Engineer: The target is a DUF2202 domain-containing protein from Rhodospirillales: MTCRRDMEPCGCSTPEGHGRCLTDAARAALLAALDMEYRAAAVYEAVLRRFGPMPPFTHVLRSEQRHAAVLGALLEGHGVAAPPSSYDPAQVSLPASLWEACEAAAAGKEASAERYDRDLLPAAEGHEEVRTVFLRLRDAALHCQLPAFRHWIELHRREEPTGDAA

The starting design is a 74-residue minibinder: MKKEREILLEDIEDLLKKMEEFGSKDSLKKAYKKLKKLQKEAFNSDDSEIFDKIDKLLFKIAIYLAKVERREKK

A model of the two together, with the target as the first chain:
Amino acid sequence: MTCRRDMEPCGCSTPEGHGRCLTDAARAALLAALDMEYRAAAVYEAVLRRFGPMPPFTHVLRSEQRHAAVLGALLEGHGVAAPPSSYDPAQVSLPASLWEACEAAAAGKEASAERYDRDLLPAAEGHEEVRTVFLRLRDAALHCQLPAFRHWIELHRREEPTGDAA
Amino acid sequence: MKKEREILLEDIEDLLKKMEEFGSKDSLKKAYKKLKKLQKEAFNSDDSEIFDKIDKLLFKIAIYLAKVERREKK
């Protein structure tokens, strides 16, 4: 017996559906991952509104939007309605400077990767499709997005007057 | 160069379209590693169109490889 996504919700009783029936832990992990992407996107949008379009924020905003769409589709494919973002870029509190925003973004990517390792990947145990998406997202955070923020931070440190005594 | 990246991406897309039953798992793993390197270059060069194409392919390959590995274990 097979549930179609667009006709009726998939029950946990489908015989093919080990990957289609989410445990409570895996469902919570998917929703948490989606929330992380929504939050990051709102921050990056706020940065772009305040400081203008610029790398790395232009690239990472597009990435977070694509990543949220992937997670949403994964939820929908398991019969879970993907919630919309609850984050409003206009309400995001930003640091005083773009440099500080990049520092926060880098720290955020480190924290995201740690959360995938500590919480989200274990919670998705037995759900290989979910774990595959989580591993790709973790890899993007650590090996693409974080280095981009660190590169920008290093570049501006060399260009700005030093205030290291502060 | 951009043209060389686009040719590689087209070859990988063509490979994915043909992979349904006949593609090599090893060649997709090699393509995945190469695409990750190209994505870093596209990100650093501010080439968002190529970056998005690479990101999409990375997800497709990762999901496909997971399905193949699941079938092989059964």

How does it sit?

Analyst: It presents helices 2 and 3. Binder Phe43 rests on target Pro56, His59, Val60 and Ala148, and binder Phe59 on target His67, Val70, Arg136 and Leu137. Binder Lys36, Asp52 and Asp55 form salt bridges with target Asp139, Arg62 and Arg136, respectively. All structures and effects here are computed, not measured.

Engineer: What happens with binder phenylalanine 43 to glutamate and alanine 66 to serine?

Analyst: The predicted effect is negative, and no reliable pose emerges. Putting a charge on Phe43's largely nonpolar patch is a likely cause, though binder Ala66, which touched target Thr132, changes too.

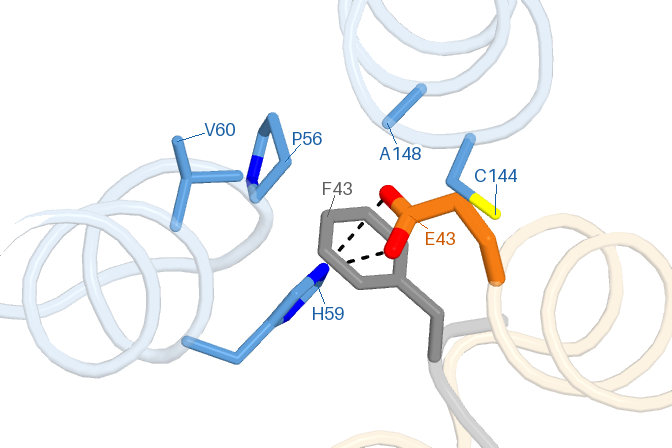
Phenylalanine 43 to glutamate, with the old side chain gray, the new one orange, and target Pro56, His59, Val60 and Ala148 blue. Dashes in these pictures mark polar contacts in a single prediction; the text goes by what most predictions agree on, which may be fewer bonds.

Engineer: And lysine 17 to alanine, lysine 34 to arginine and phenylalanine 43 to isoleucine?

Analyst: This step is predicted to strengthen binding and becomes the reference, the design we build on and compare against. Ile43 keeps target Pro56, His59 and Ala148, trading Val60 for Cys144. The other replacements make no steady contact, so isoleucine plausibly contributes, but it isn't tested alone.

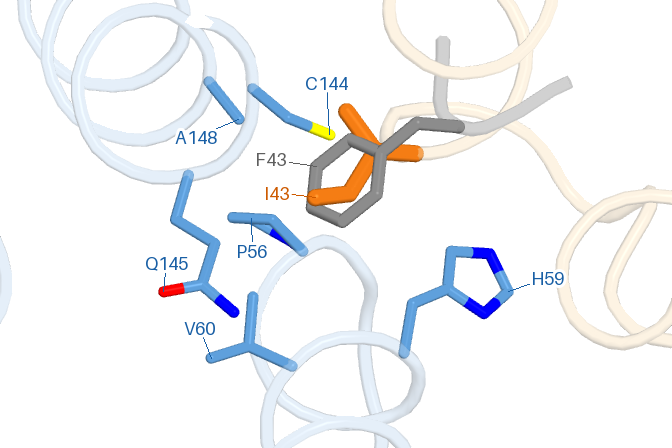
Phenylalanine 43 to isoleucine, beside target Pro56, His59, Cys144 and Ala148.

Engineer: What about alanine 62 to glutamate?

Analyst: It is predicted to weaken binding. Ala62 lay against target Arg136, and the variant has no dependable placement. Glutamate could pair with arginine, but perhaps lacks room here.

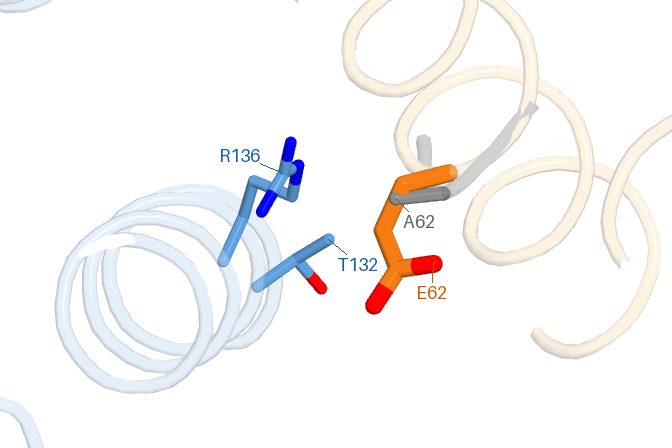
Alanine 62 to glutamate, near target Thr132 and Arg136.

Engineer: Isoleucine 43 to valine with leucine 58 to arginine?

Analyst: The predicted effect is strongly negative, leaving the pose uncertain. Valine offers less surface to the patch around target Pro56, while arginine brings like charge to where Leu58 met target Arg136. Either could hurt.

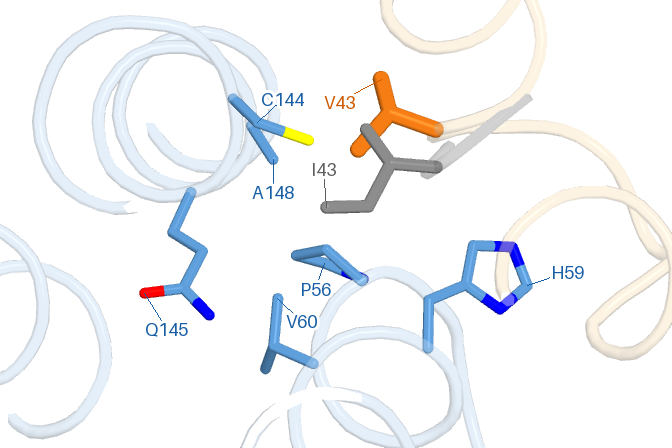
Isoleucine 43 to valine, with target Pro56, His59 and Ala148.

Engineer: How do phenylalanine 59 to leucine and alanine 62 to serine fare?

Analyst: Predicted binding is about unchanged, so the reference stays. Leu59 keeps target Val70 and Arg136, loses His67 and Leu137, and adds Arg66. Binder position 62 still touches target Arg136, and binder Asp55 gains a hydrogen bond to target Ser63, possibly compensating.

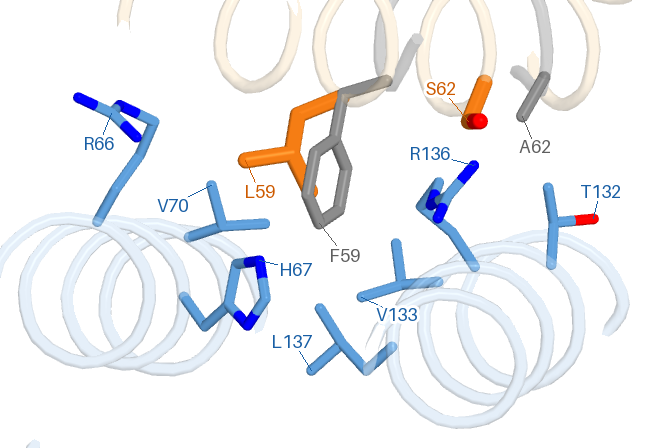
Phenylalanine 59 to leucine and alanine 62 to serine, with target Arg66, His67, Val70 and Arg136.

Engineer: And aspartate 55 to lysine?

Analyst: That is predicted to weaken binding greatly. Asp55 formed a salt bridge with target Arg66, and the variant finds no convincing pose, plausibly because the acidic partner is gone.

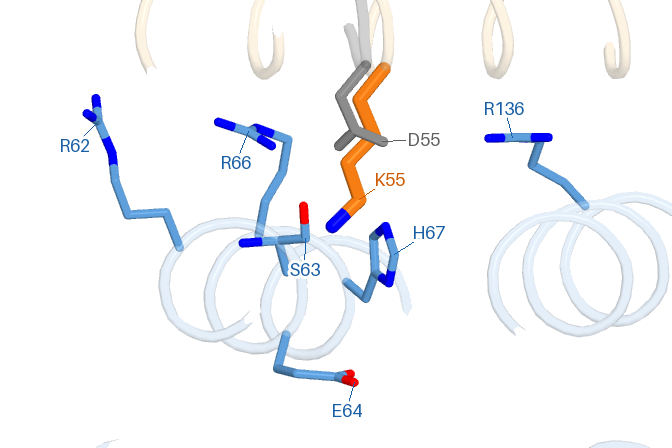
Aspartate 55 to lysine, laid onto the earlier design's pose, near target Arg62, Arg66, His67 and Arg136.

Engineer: What does leucine 58 to isoleucine do?

Analyst: Its predicted effect is negative. Both side chains touch target Arg136, and binder Gln39 and Asn44 even gain hydrogen bonds, so the contacts don't explain the loss.

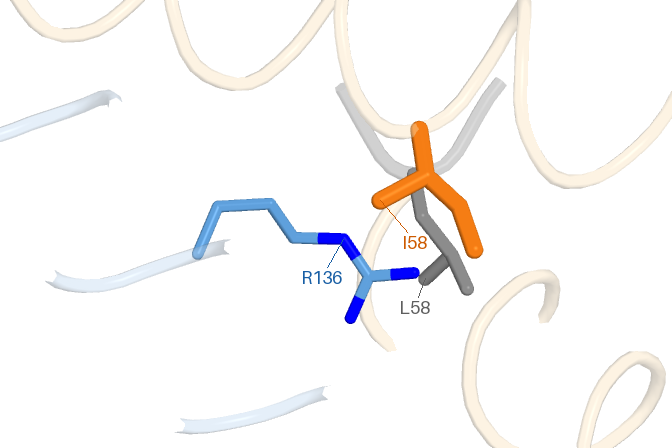
Leucine 58 to isoleucine, beside target Arg136.

Engineer: Serine 48 to isoleucine with lysine 56 to isoleucine?

Analyst: The predicted effect is strongly positive, making this the reference. Ser48 only grazed target His59 and Arg62, whereas Ile48 lies against both and target Thr58. Ile56 keeps lysine's contact with target Arg66 without the positive charge, and binder Phe51 now meets target Ser63. Added packing and reduced repulsion may both help.

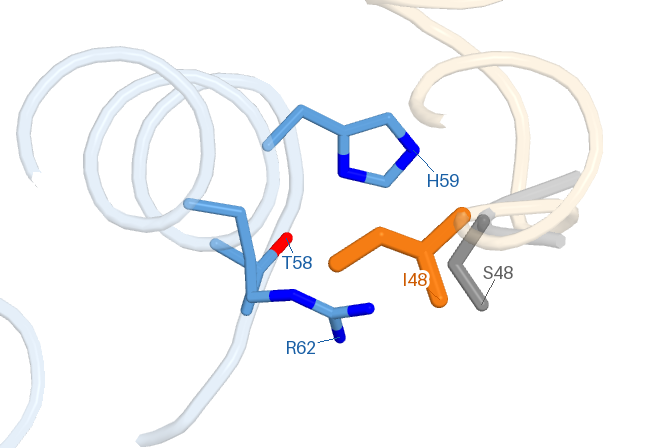
Serine 48 to isoleucine, with target Thr58, His59 and Arg62.

Engineer: What about aspartate 55 to glutamine?

Analyst: Binding is predicted to weaken sharply. Asp55 paired with target Arg66 and hydrogen-bonded to target His67, and now no pose is trustworthy. Glutamine can hydrogen-bond too, so aspartate's charge or shorter reach seems important.

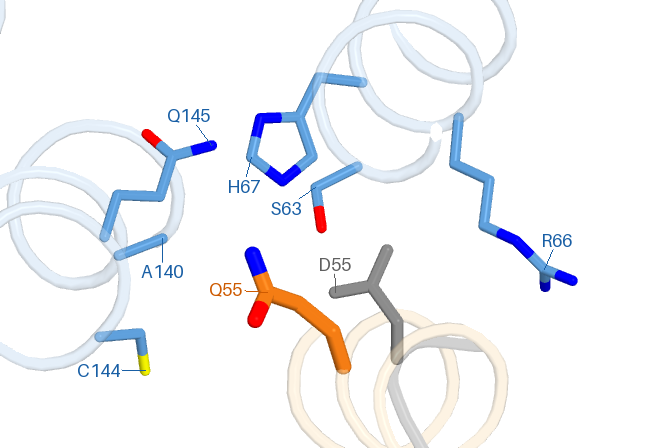
Aspartate 55 to glutamine, near target Ser63, Arg66 and His67.

Engineer: Glutamine 39 to lysine, serine 45 to alanine and leucine 58 to serine?

Analyst: Together they have a large negative predicted effect, with no settled pose. The old residues met target Cys144, His59 (through a backbone hydrogen bond) and Arg136, respectively. Losing leucine's bulk may matter, but the causes can't be separated.

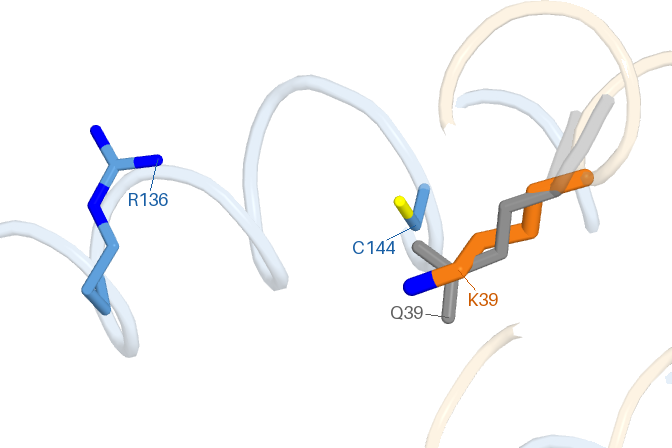
Glutamine 39 to lysine, with target Arg136 and Cys144.

Engineer: And isoleucine 43 to phenylalanine, asparagine 44 to histidine and serine 45 to asparagine?

Analyst: This step is predicted to weaken binding substantially. Phe43 reaches target His151 but drops Val60, Cys144 and Gln145. Binder position 44 loses its hydrogen bond to target Trp152, and positions 42 and 45 lose backbone hydrogen bonds with target His59. The end of helix 2 apparently sits less well.

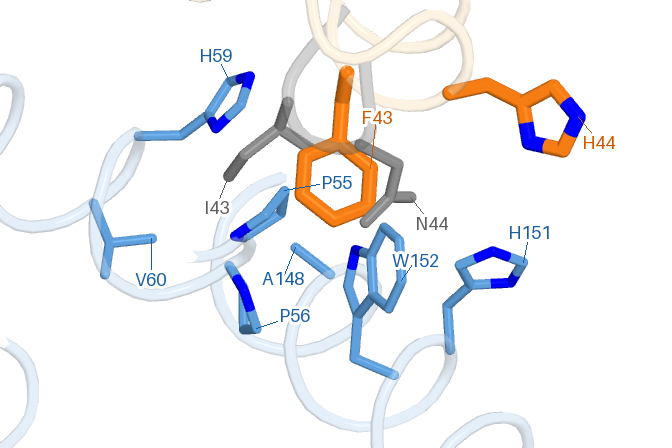
Isoleucine 43 to phenylalanine and asparagine 44 to histidine, with target Pro56, His59, His151 and Trp152.

Engineer: Tyrosine 32 to phenylalanine, lysine 40 to asparagine and alanine 42 to valine?

Analyst: The predicted effect is neutral, and they aren't kept. Phe32 loses tyrosine's hydrogen bond to target Arg136, and binder Ile43 sheds some packing. Asn40 gains a hydrogen bond to the backbone of target His143, perhaps offsetting that.

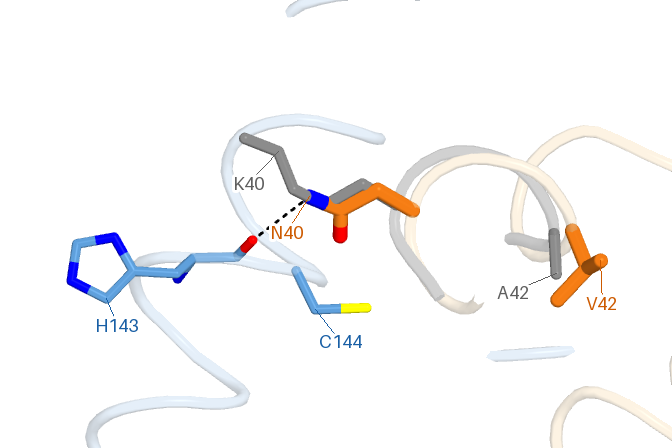
Lysine 40 to asparagine and alanine 42 to valine, near target His143 and Cys144.

Engineer: What does phenylalanine 51 to tyrosine do?

Analyst: It is predicted to strengthen binding and joins the reference. The ring stays on target His59 and Ser63, adds Cys144, and now hydrogen-bonds to that serine, presumably through its hydroxyl. Binder Ile43 and Asn44 also gain backbone hydrogen bonds with target Trp152 and His151, though some nearby contacts go.

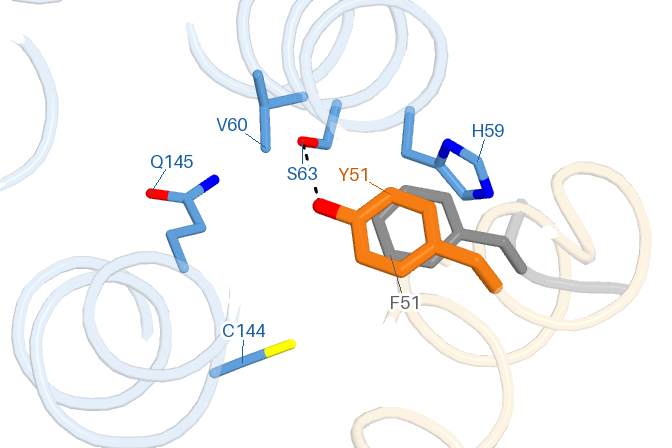
Phenylalanine 51 to tyrosine, with target His59, Ser63 and Cys144.

Engineer: Lysine 36 to tyrosine with aspartate 55 to histidine?

Analyst: A strongly negative effect is predicted, without a credible pose. The old residues formed salt bridges with target Asp139 and Arg66, respectively. This fits the earlier sensitivity at binder position 55, leaving Lys36's share unknown.

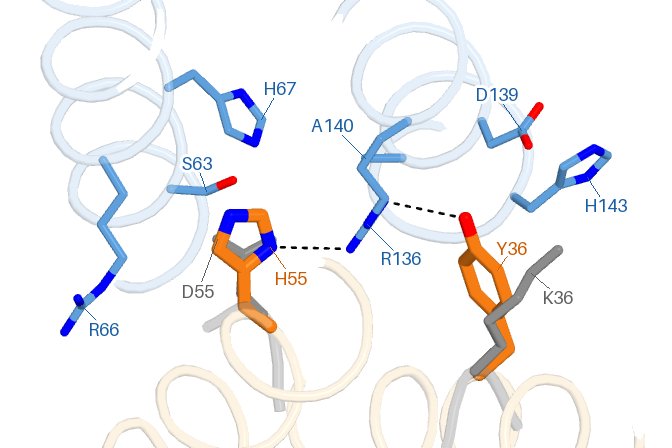
Aspartate 55 to histidine and lysine 36 to tyrosine, near target Arg66, His67 and Asp139.

Engineer: How about tyrosine 32 to lysine, asparagine 44 to phenylalanine and alanine 66 to arginine?

Analyst: They are predicted to weaken binding. Lys32 loses the hydrogen bond to target Arg136, and Phe44 touches target His151 without the former backbone hydrogen bond. Binder position 66 shifts from target Thr132 to Glu128 and Glu129, forming no salt bridge.

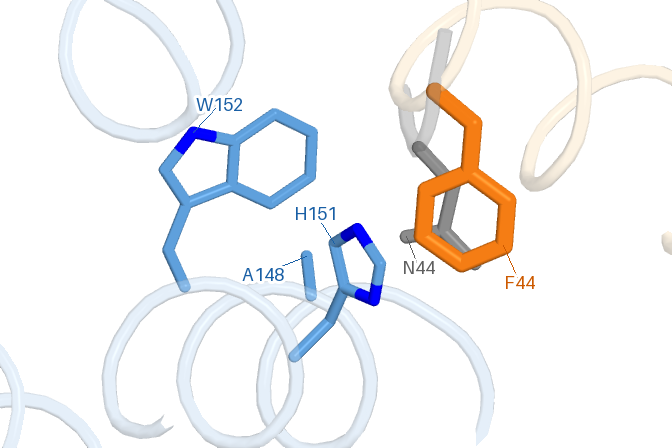
Asparagine 44 to phenylalanine, beside target Ala148, His151 and Trp152.

Engineer: And just tyrosine 32 to lysine with asparagine 44 to phenylalanine?

Analyst: The predicted effect is again negative, so the loss doesn't require the replacement at 66. The same hydrogen bonds disappear, as does binder Ile43's with target Trp152. A new salt bridge from binder Glu49 to target Arg62 apparently can't compensate.

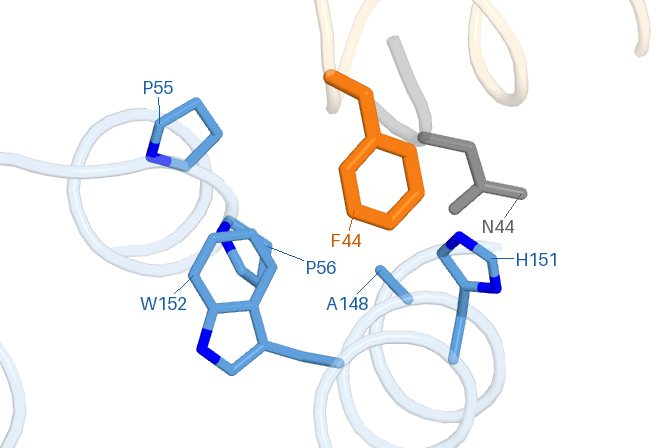
Asparagine 44 to phenylalanine, with target Pro55, Pro56, Ala148, His151 and Trp152.

Engineer: Aspartate 52 to alanine?

Analyst: That is predicted to weaken binding greatly. Asp52 bridged target Arg62 and Arg66, while alanine merely brushes the latter. Losing both charge pairs probably outweighs binder Asp55's new bridge to target Arg136.

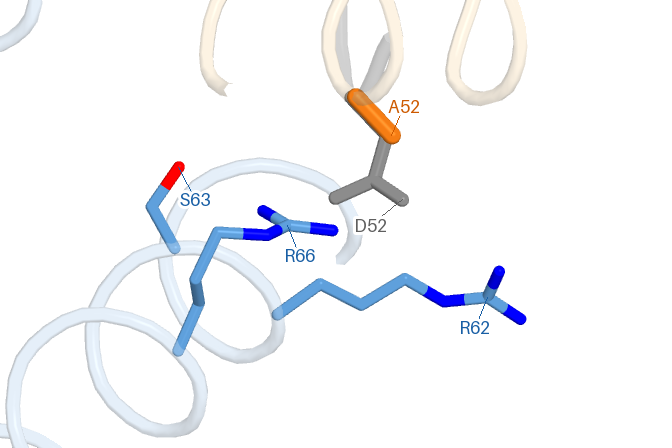
Aspartate 52 to alanine, near target Arg62, Ser63 and Arg66.

Engineer: What about aspartate 11 to asparagine?

Analyst: Essentially no change is predicted, and the reference stands. This position is on helix 1, where neither residue steadily contacts the target.

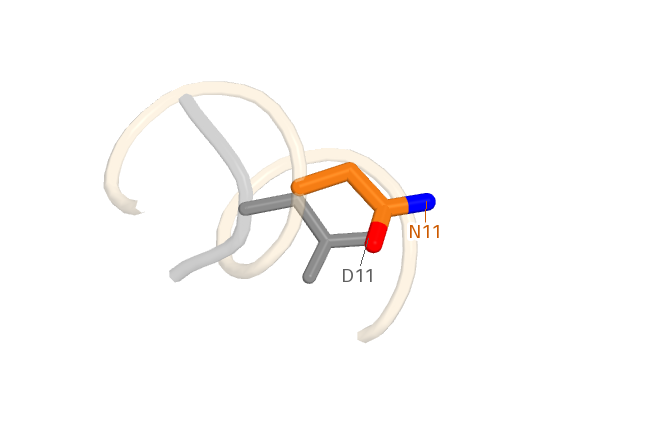
Aspartate 11 to asparagine, with no target residue close enough to draw.

Engineer: Asparagine 44 to tyrosine, isoleucine 48 to tyrosine and leucine 58 to glutamine?

Analyst: The predicted effect is strongly negative. Positions 44 and 48 lose backbone hydrogen bonds with target His151 and His59, and Tyr48 no longer meets target Thr58. Gln58 adds a hydrogen bond to target Arg136, yet may still share the blame with the bulky rings.

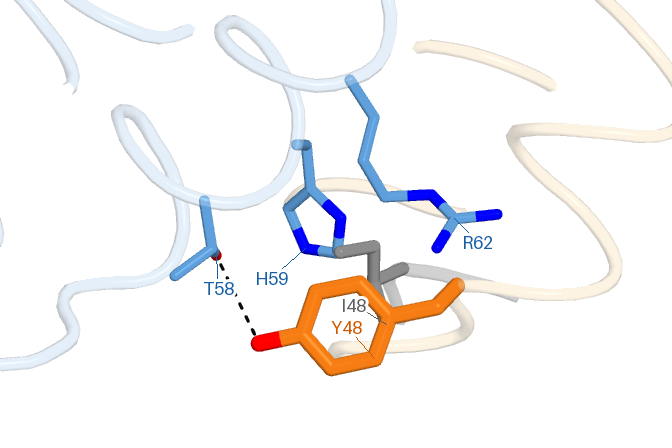
Isoleucine 48 to tyrosine, with target Thr58, His59 and Arg62.

Engineer: Which design comes out best?

Analyst: The reference that gained Tyr51, which also carries Ala17, Arg34, Ile43, Ile48 and Ile56. It is predicted to bind far better than the start: MKKEREILLEDIEDLLAKMEEFGSKDSLKKAYKRLKKLQKEAINSDDIEIYDKIDILLFKIAIYLAKVERREKK

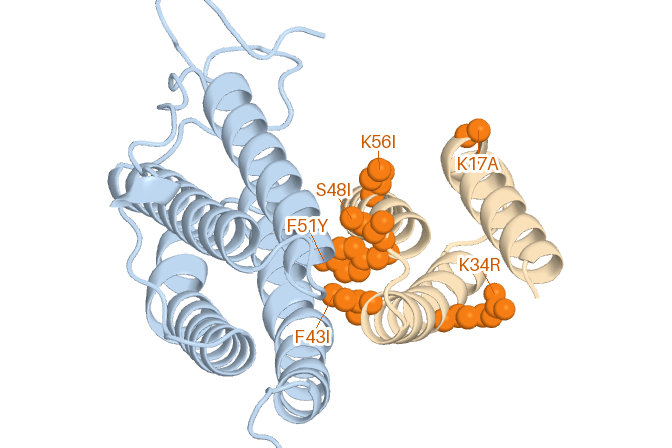
The whole final complex, with the target pale blue, the binder pale orange and side chains that differ from the start as orange spheres.

Engineer: So what does this target want from a binder?

Analyst: The predictions favor aspartates at binder positions 52 and 55, facing target Arg62, Arg66 and His67. Around them they favor tyrosine at 51 for packing and hydrogen bonding, leucine at 58 against target Arg136, and isoleucines at 43, 48 and 56, though those arrive in combined steps. Binder Tyr32, Lys36 and Asn44 supply polar contacts whose individual worth is less certain, and position 59 accepts phenylalanine or, alongside Ser62, leucine.

They disfavor removing either aspartate, replacing Leu58 even with its isomer, and putting glutamate at binder position 62. More tentatively, they argue against charge at 43 and aromatic rings at 44.